# Substitutions in a nanobody against a Bacillaceae PH domain-containing protein

Target, a PH domain-containing protein from Bacillaceae (possibly one domain of it): MLISHPYIKVNRKIMNNEQHLIEIEENLVLYKDKVISASDYFHLQDVLDMSFKSISGDSGFLYLHTNRGVFSFHTKTNPVEFIHFYHHLKEKR

Starting binder, a 120-residue nanobody: QVQLQESGGGLVQAGGSLRLSCAASGRIDSTALFAWFRQTPGKEREFVAAIGMSSGSTLYADSVKGRLTISRGNAKNTVSLQMNVLKPDDTAVYYCAAYTYINNRYRRYWGQGTQVTVSS

Here is the predicted structure of the unmutated complex.
Amino acid sequence: MLISHPYIKVNRKIMNNEQHLIEIEENLVLYKDKVISASDYFHLQDVLDMSFKSISGDSGFLYLHTNRGVFSFHTKTNPVEFIHFYHHLKEKR
Amino acid sequence: QVQLQESGGGLVQAGGSLRLSCAASGRIDSTALFAWFRQTPGKEREFVAAIGMSSGSTLYADSVKGRLTISRGNAKNTVSLQMNVLKPDDTAVYYCAAYTYINNRYRRYWGQGTQVTVSS
């Protein structure tokens, strides 16, 4: 593991026979050869780009642009440092 | 505009130690990544170590792991590279780089380099 960044995942949970939407904090994890989320595994070569769109202050969405489409991650803290590590791994020089 | 200045290079005998420093002037965001690269004549520049200025997370090339340590310096927008158990193969010009995100733009800046020479 090189670096991780927290994101918010919304889960549906049944409590007292009622459906509730619950926010859970998960981590996006960068390795030398892969990116892993709670739900998905990406080989680094298949992550074509990584970007961030701020919505309010440090909060916004981190996007993985992959060979399987675009995956979004709701972040409450600024993920630019995480993206810098990703760019570094892709550039290598 | 960002300018990077390396310092601390010099001549040292094999097995010795050096501490390099890099100071940035200009606008640097708190989420910047600083890195050290090195280059010998006739070879491509190679990665050595990187550090995230916000988290302190580090990354090392396999060739230097365990011998070289990158850390955030005491002064703002500074990093250092502690170099221990130096080998002749560590002889190179060492360059500081900074990755920034300012005005929605990703930029990488380079210093001018500092020479490290390790004699047998």

The site centres on the target's helical stretch from V80 to E91, with L2 on a strand and K32 and R93 in loops. The nanobody meets it with all three CDR loops and part of its framework. Numbering runs sequentially along each chain, without an antibody scheme.

All structures and effects on binding here are computed, not measured. Each candidate makes one substitution in the best design so far and is compared with that design.

## S57P

Q: What does S57P, in CDR2, do to predicted affinity for the target?

A: It lowers it sharply. The binder's S57 rests against target F85, but with proline the complex cannot be modelled reliably. Proline restricts the backbone and removes its amide hydrogen, which this loop may not tolerate.

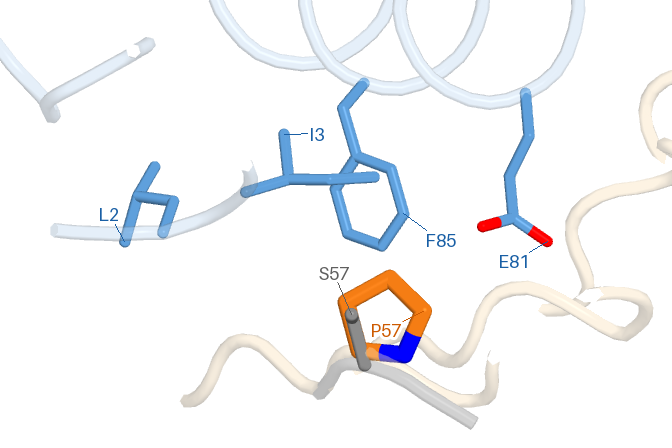
S57P laid onto the earlier pose near target L2, I3, E81 and F85, with the old side chain gray, the new one orange and target residues blue. These views use one predicted model apiece and draw its polar contacts as dashes; some don't hold up in repeat predictions, and the text doesn't count them.

## S54K

Q: Does S54K, in CDR2, raise, lower or preserve predicted binding?

A: It raises it. Serine and lysine both hydrogen-bond to target E81 through the backbone, while the binder's F37 loses contact with target H88. A positive charge near acidic E81 may help, although no salt bridge appears. K54 is carried forward.

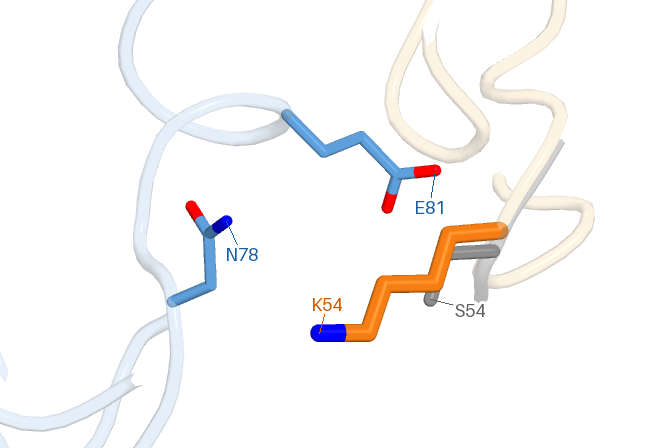
S54K with target N78 and E81.

## T100Q

Q: Up, down or flat: where does T100Q, in CDR3, send predicted binding?

A: Far down. The binder's T100 only grazes target H84, yet glutamine leaves the nanobody without a dependable placement. So light a contact cannot explain the loss; the short, branched threonine may instead support the loop's shape.

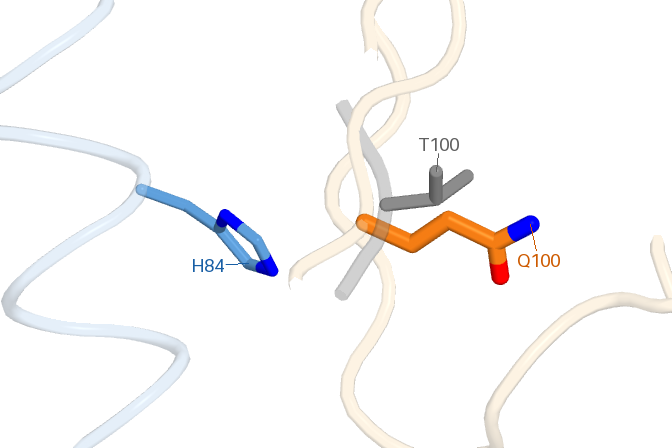
T100Q with target H84.

## T31Y

Q: How does T31Y, in CDR1, change predicted affinity?

A: It lowers it greatly. Threonine sits against target V80 and E81, whereas tyrosine finds no lasting contact and the nanobody shifts. New contacts with target V80, I3 and F85 form elsewhere, but binder Y99 loses its hydrogen bond to target H88, binder Y106 leaves target H87, and binder R108 loses its salt bridge to target E91. The ring seems too bulky here.

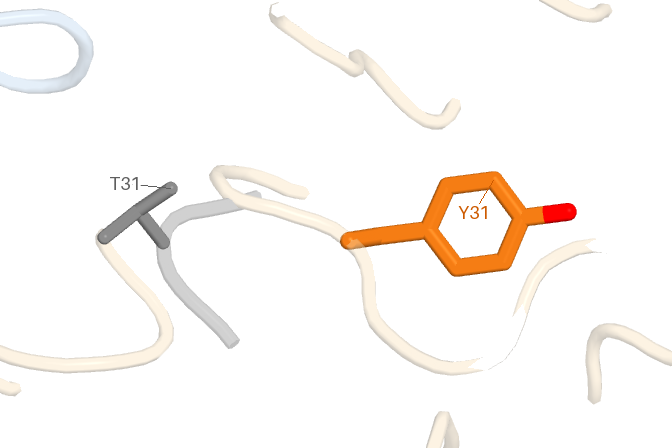
T31Y with the old binder laid onto the new pose and no target residue close enough to draw.

## S57P alongside K54

Q: With K54 now present, is S57P expected to raise, lower or preserve binding?

A: To lower it, again by a wide margin. This time proline is modelled against target I3, E81 and F85, where serine meets only F85. The broader contact does not explain the loss, so a backbone constraint remains the plausible cause.

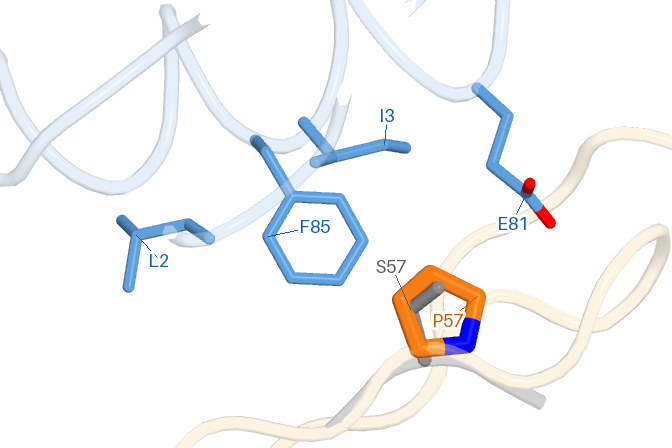
S57P with target L2, I3, E81 and F85.

## Y99L

Q: Does predicted binding go up, down or stay flat with Y99L, in CDR3?

A: Down. Tyrosine lies against target H84, H87 and H88 and hydrogen-bonds to H88. Leucine retains the H84 contact and a backbone hydrogen bond to it, but reaches neither H87 nor H88. A long aromatic side chain apparently suits this group of histidines better.

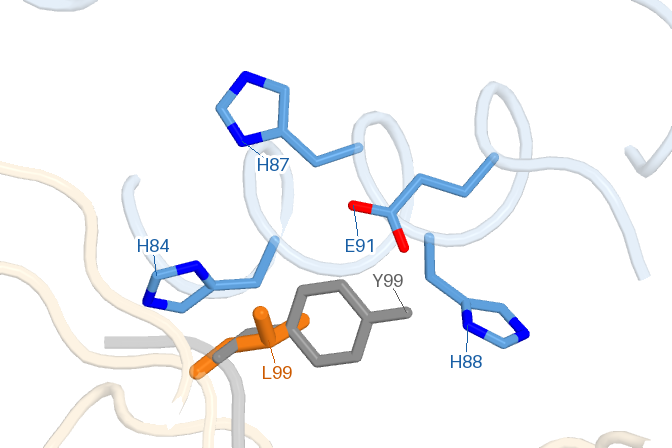
Y99L with target H84, H87, H88 and E91.

## S55R

Q: What happens to predicted affinity with S55R, in CDR2?

A: It drops steeply. The binder's S55 hydrogen-bonds to target E81 through both backbone and side chain, and with arginine no trustworthy pose emerges. Although its charge complements glutamate, arginine is probably too long to replace a hydroxyl held so close.

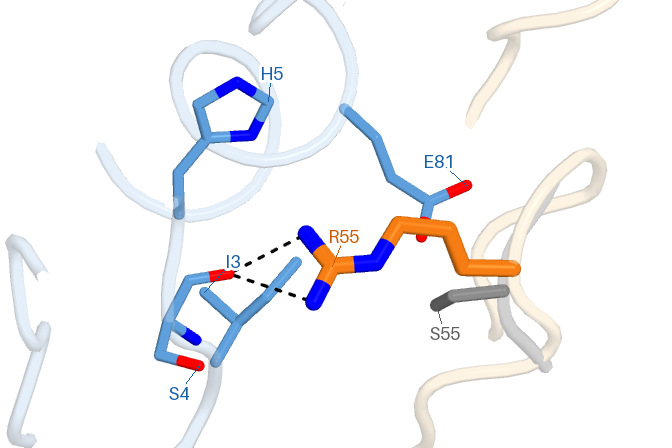
S55R with target I3, S4, H5 and E81.

## T31D

Q: Does T31D, in CDR1, strengthen, weaken or preserve modelled binding?

A: It weakens it greatly. Aspartate keeps threonine's contact with target V80 and adds a hydrogen bond to target N78, but leaves E81. A negative charge likely fits poorly between a hydrophobic valine and a glutamate. Together with T31Y, this suggests a position that needs something small and neutral.

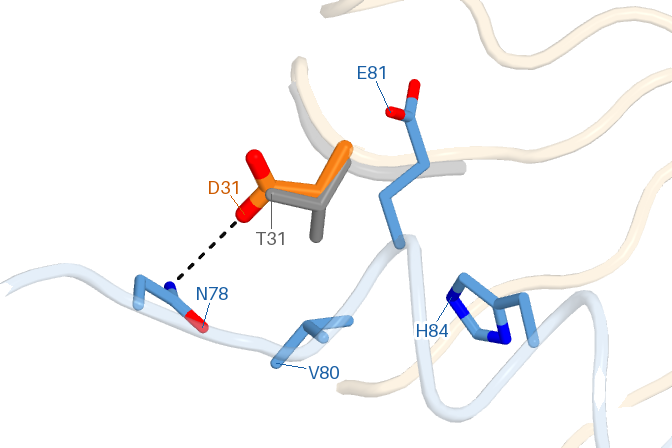
T31D with target N78, V80, E81 and H84.

## Y106N

Q: Up, down or flat: how is Y106N, in CDR3, predicted to affect binding?

A: Down. Tyrosine covers target I83, H84 and H87, while asparagine touches only H87, to which it hydrogen-bonds. Binder Y101 also gains a hydrogen bond to the backbone of target F52. These polar gains apparently fail to replace the surface the ring covered.

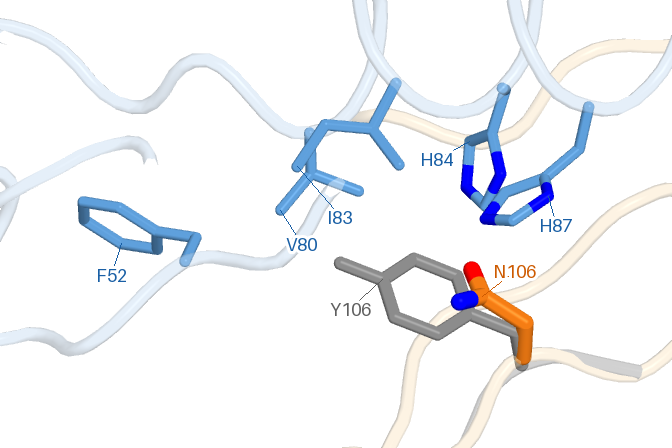
Y106N with target F52, V80, I83, H84 and H87.

## Y106L

Q: What does Y106L do to predicted affinity?

A: It lowers it sharply. With tyrosine's ring gone from target I83, H84 and H87, the nanobody's placement becomes uncertain. Hydrophobicity alone seems insufficient: leucine offers neither tyrosine's flat face nor the hydrogen bond that asparagine makes.

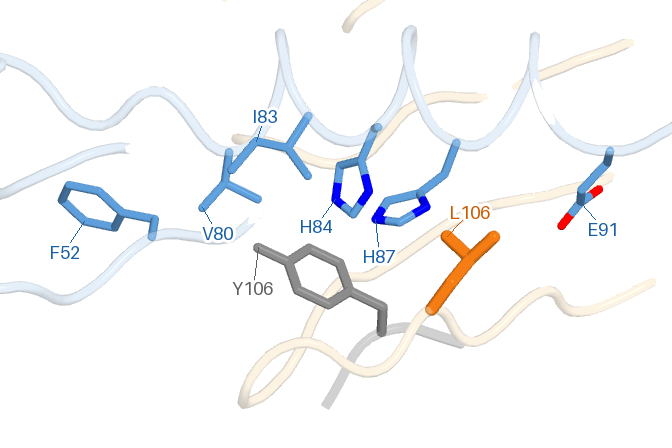
Y106L with target F52, V80, I83, H84, H87 and E91.

## K54H

Q: Does K54H, in CDR2, raise, lower or preserve computed binding?

A: It lowers it. The backbone hydrogen bond to target E81 survives, so the contacts offer no explanation. Histidine, like the original serine, is largely uncharged, which fits the idea that lysine's charge helps here.

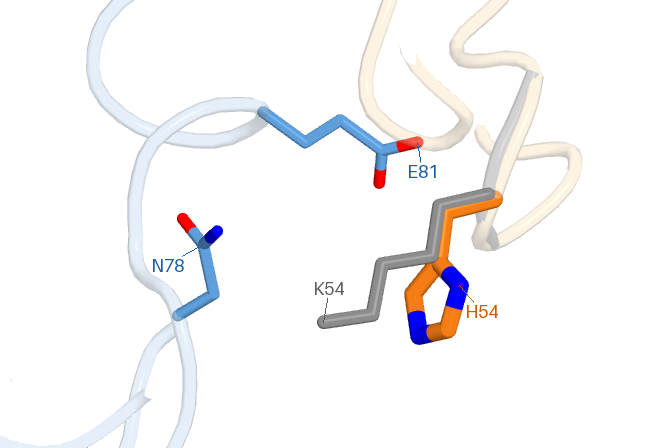
K54H with target N78 and E81.

## Y101N

Q: Is predicted binding up, down or flat with Y101N, in CDR3?

A: About flat. Asparagine touches target V80 just as tyrosine does, suggesting that this contact needs no ring. The best design so far keeps Y101.

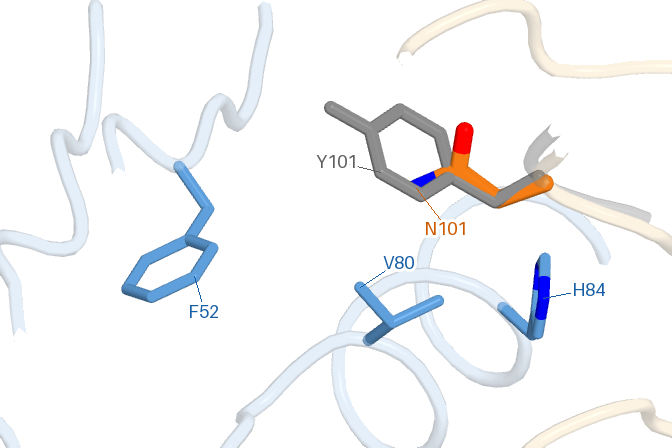
Y101N with target F52, V80 and H84.

## T100V

Q: How does T100V, in CDR3, affect predicted affinity?

A: It raises it. Valine, like threonine, only brushes target H84, while binder K54 gains a hydrogen bond to the backbone of target N78. Unlike glutamine, valine keeps threonine's branched shape, and replacing the hydroxyl with a methyl may help the loop settle. V100 joins K54 in the best design so far.

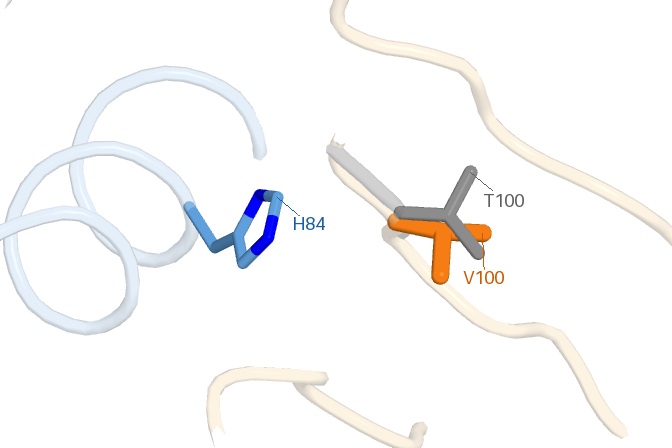
T100V with target H84.

## G52L

Q: Is G52L, in CDR2, predicted to raise, lower or preserve binding?

A: To lower it greatly. The binder's G52 makes only glancing contact with target E81 and F85. With leucine the nanobody adopts a different pose, putting this residue against target L48, D49 and H65. The original arrangement probably has little room for a side chain.

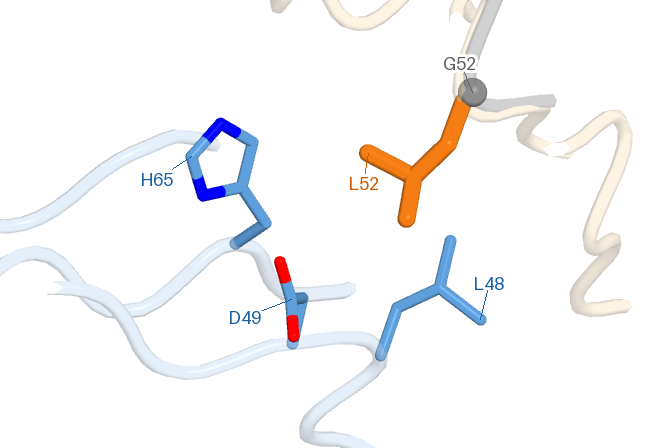
G52L with the old binder laid onto the new pose, near target L48, D49 and H65.

## G52A

Q: Up, down or flat: what is the predicted effect of G52A on binding?

A: Far down. Alanine presses against target E81 and F85 more fully than glycine, and binder L59 also reaches F85. However, binder M53 loses its backbone hydrogen bond to E81, binder T31 leaves E81, and binder F37 loses contact with target K92. Even a methyl group seems to disturb the fit around the glutamate.

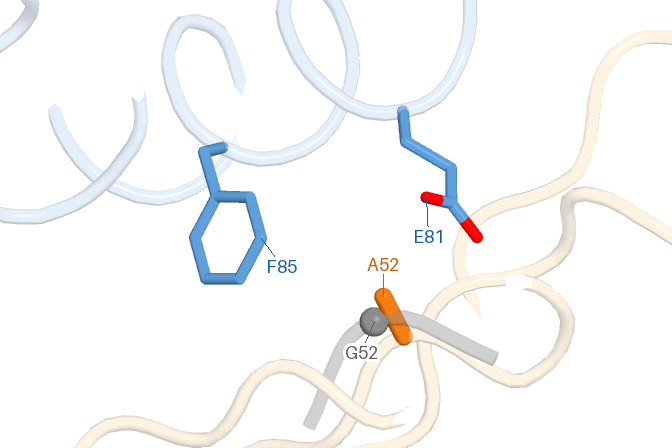
G52A with target E81 and F85.

## L59D

Q: What does L59D, in CDR2, do to predicted affinity?

A: It raises it. Aspartate keeps leucine's contact with target L2 and adds a salt bridge to target K32 and a hydrogen bond to target H88. A carboxylate plausibly suits these polar neighbours better than leucine does.

The surrounding bonds also rearrange. Binder Y60 and Y99 gain backbone hydrogen bonds to target K32 and H84, respectively. Binder D62 gives up its salt bridge to K32, Y99 its hydrogen bond to H88, and K54 its bond to target N78. D59 is carried forward with K54 and V100.

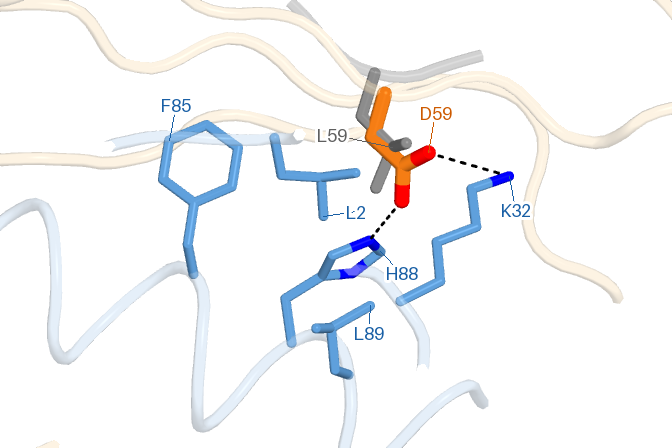
L59D with target L2, K32, F85, H88 and L89.

## Y101W

Q: Does Y101W, in CDR3, raise, lower or preserve predicted binding?

A: It roughly preserves it. Tryptophan extends tyrosine's contact with target V80 to I83 and H84, but binder Y106 loses those same residues. Binder T31 gains a backbone hydrogen bond to H84, and binder L33 and A50 reach target H88. Gains and losses appear to cancel, and Y101 stays.

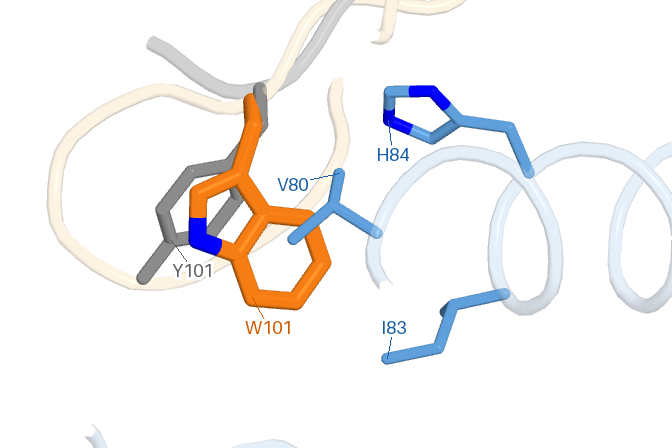
Y101W with target V80, I83 and H84.

## G52L alongside D59

Q: With D59 now present, does G52L send predicted binding up, down or leave it flat?

A: Far down. Leucine now lies against target E81 and F85, which glycine only skims. Binder L33 and A50 gain contact with target H88, and binder K54 with E81, but binder S57 leaves F85 and binder F37 leaves target R93. As with alanine, binder M53 loses its backbone hydrogen bond to E81, again suggesting crowding.

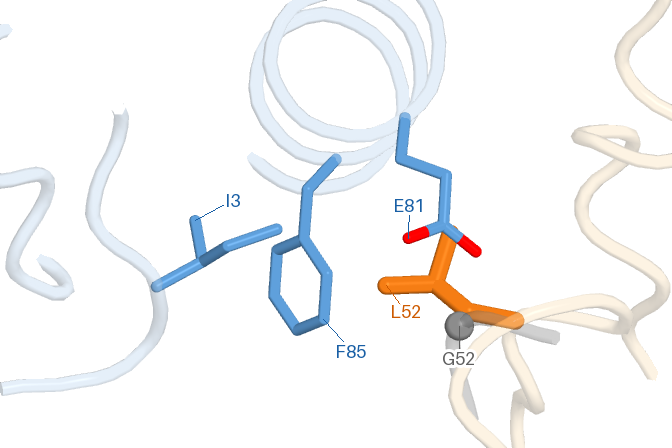
G52L with target I3, E81 and F85.

## The resulting design

The best design overall carries S54K, L59D and T100V. It is predicted to bind far better than the starting nanobody, and its interface is modelled with confidence.

Its sequence: QVQLQESGGGLVQAGGSLRLSCAASGRIDSTALFAWFRQTPGKEREFVAAIGMKSGSTDYADSVKGRLTISRGNAKNTVSLQMNVLKPDDTAVYYCAAYVYINNRYRRYWGQGTQVTVSS

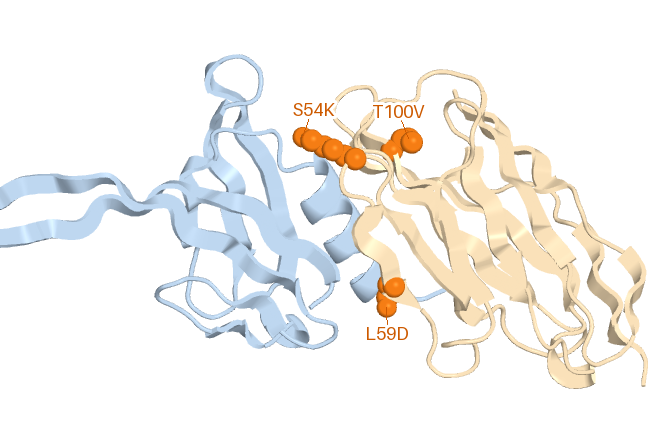
The whole final complex, with the target pale blue, the binder pale orange and side chains that differ from the start as orange spheres.

## What this target wants from a binder

The predictions favor a close-fitting CDR2 around target E81, with backbone hydrogen bonds from binder residues 53 to 55 and a hydroxyl from S55. Glycine at binder position 52 appears to make room for this, and lysine is the best of the residues tried at 54. Nearby, small, neutral T31 suits target V80 and E81.

Along the target's I83, H84, H87 and H88, they favor the aromatic rings of binder Y99 and Y106. Between these, position 100 does best with compact, branched valine, while 101 accepts asparagine or tryptophan with little change.

Toward the edges, they favor aspartate at binder position 59, facing target K32 and H88. The salt bridge from binder R108 to target E91 also persists, as do the contacts of binder L33, F37, F47 and W110, although none of these positions is varied.

The predictions argue against a side chain at binder position 52, proline at 57, arginine at 55, bulk or negative charge at 31, glutamine at 100, and giving up the ring at 99 or 106. An added contact offers little when it comes at the cost of the fit around target E81.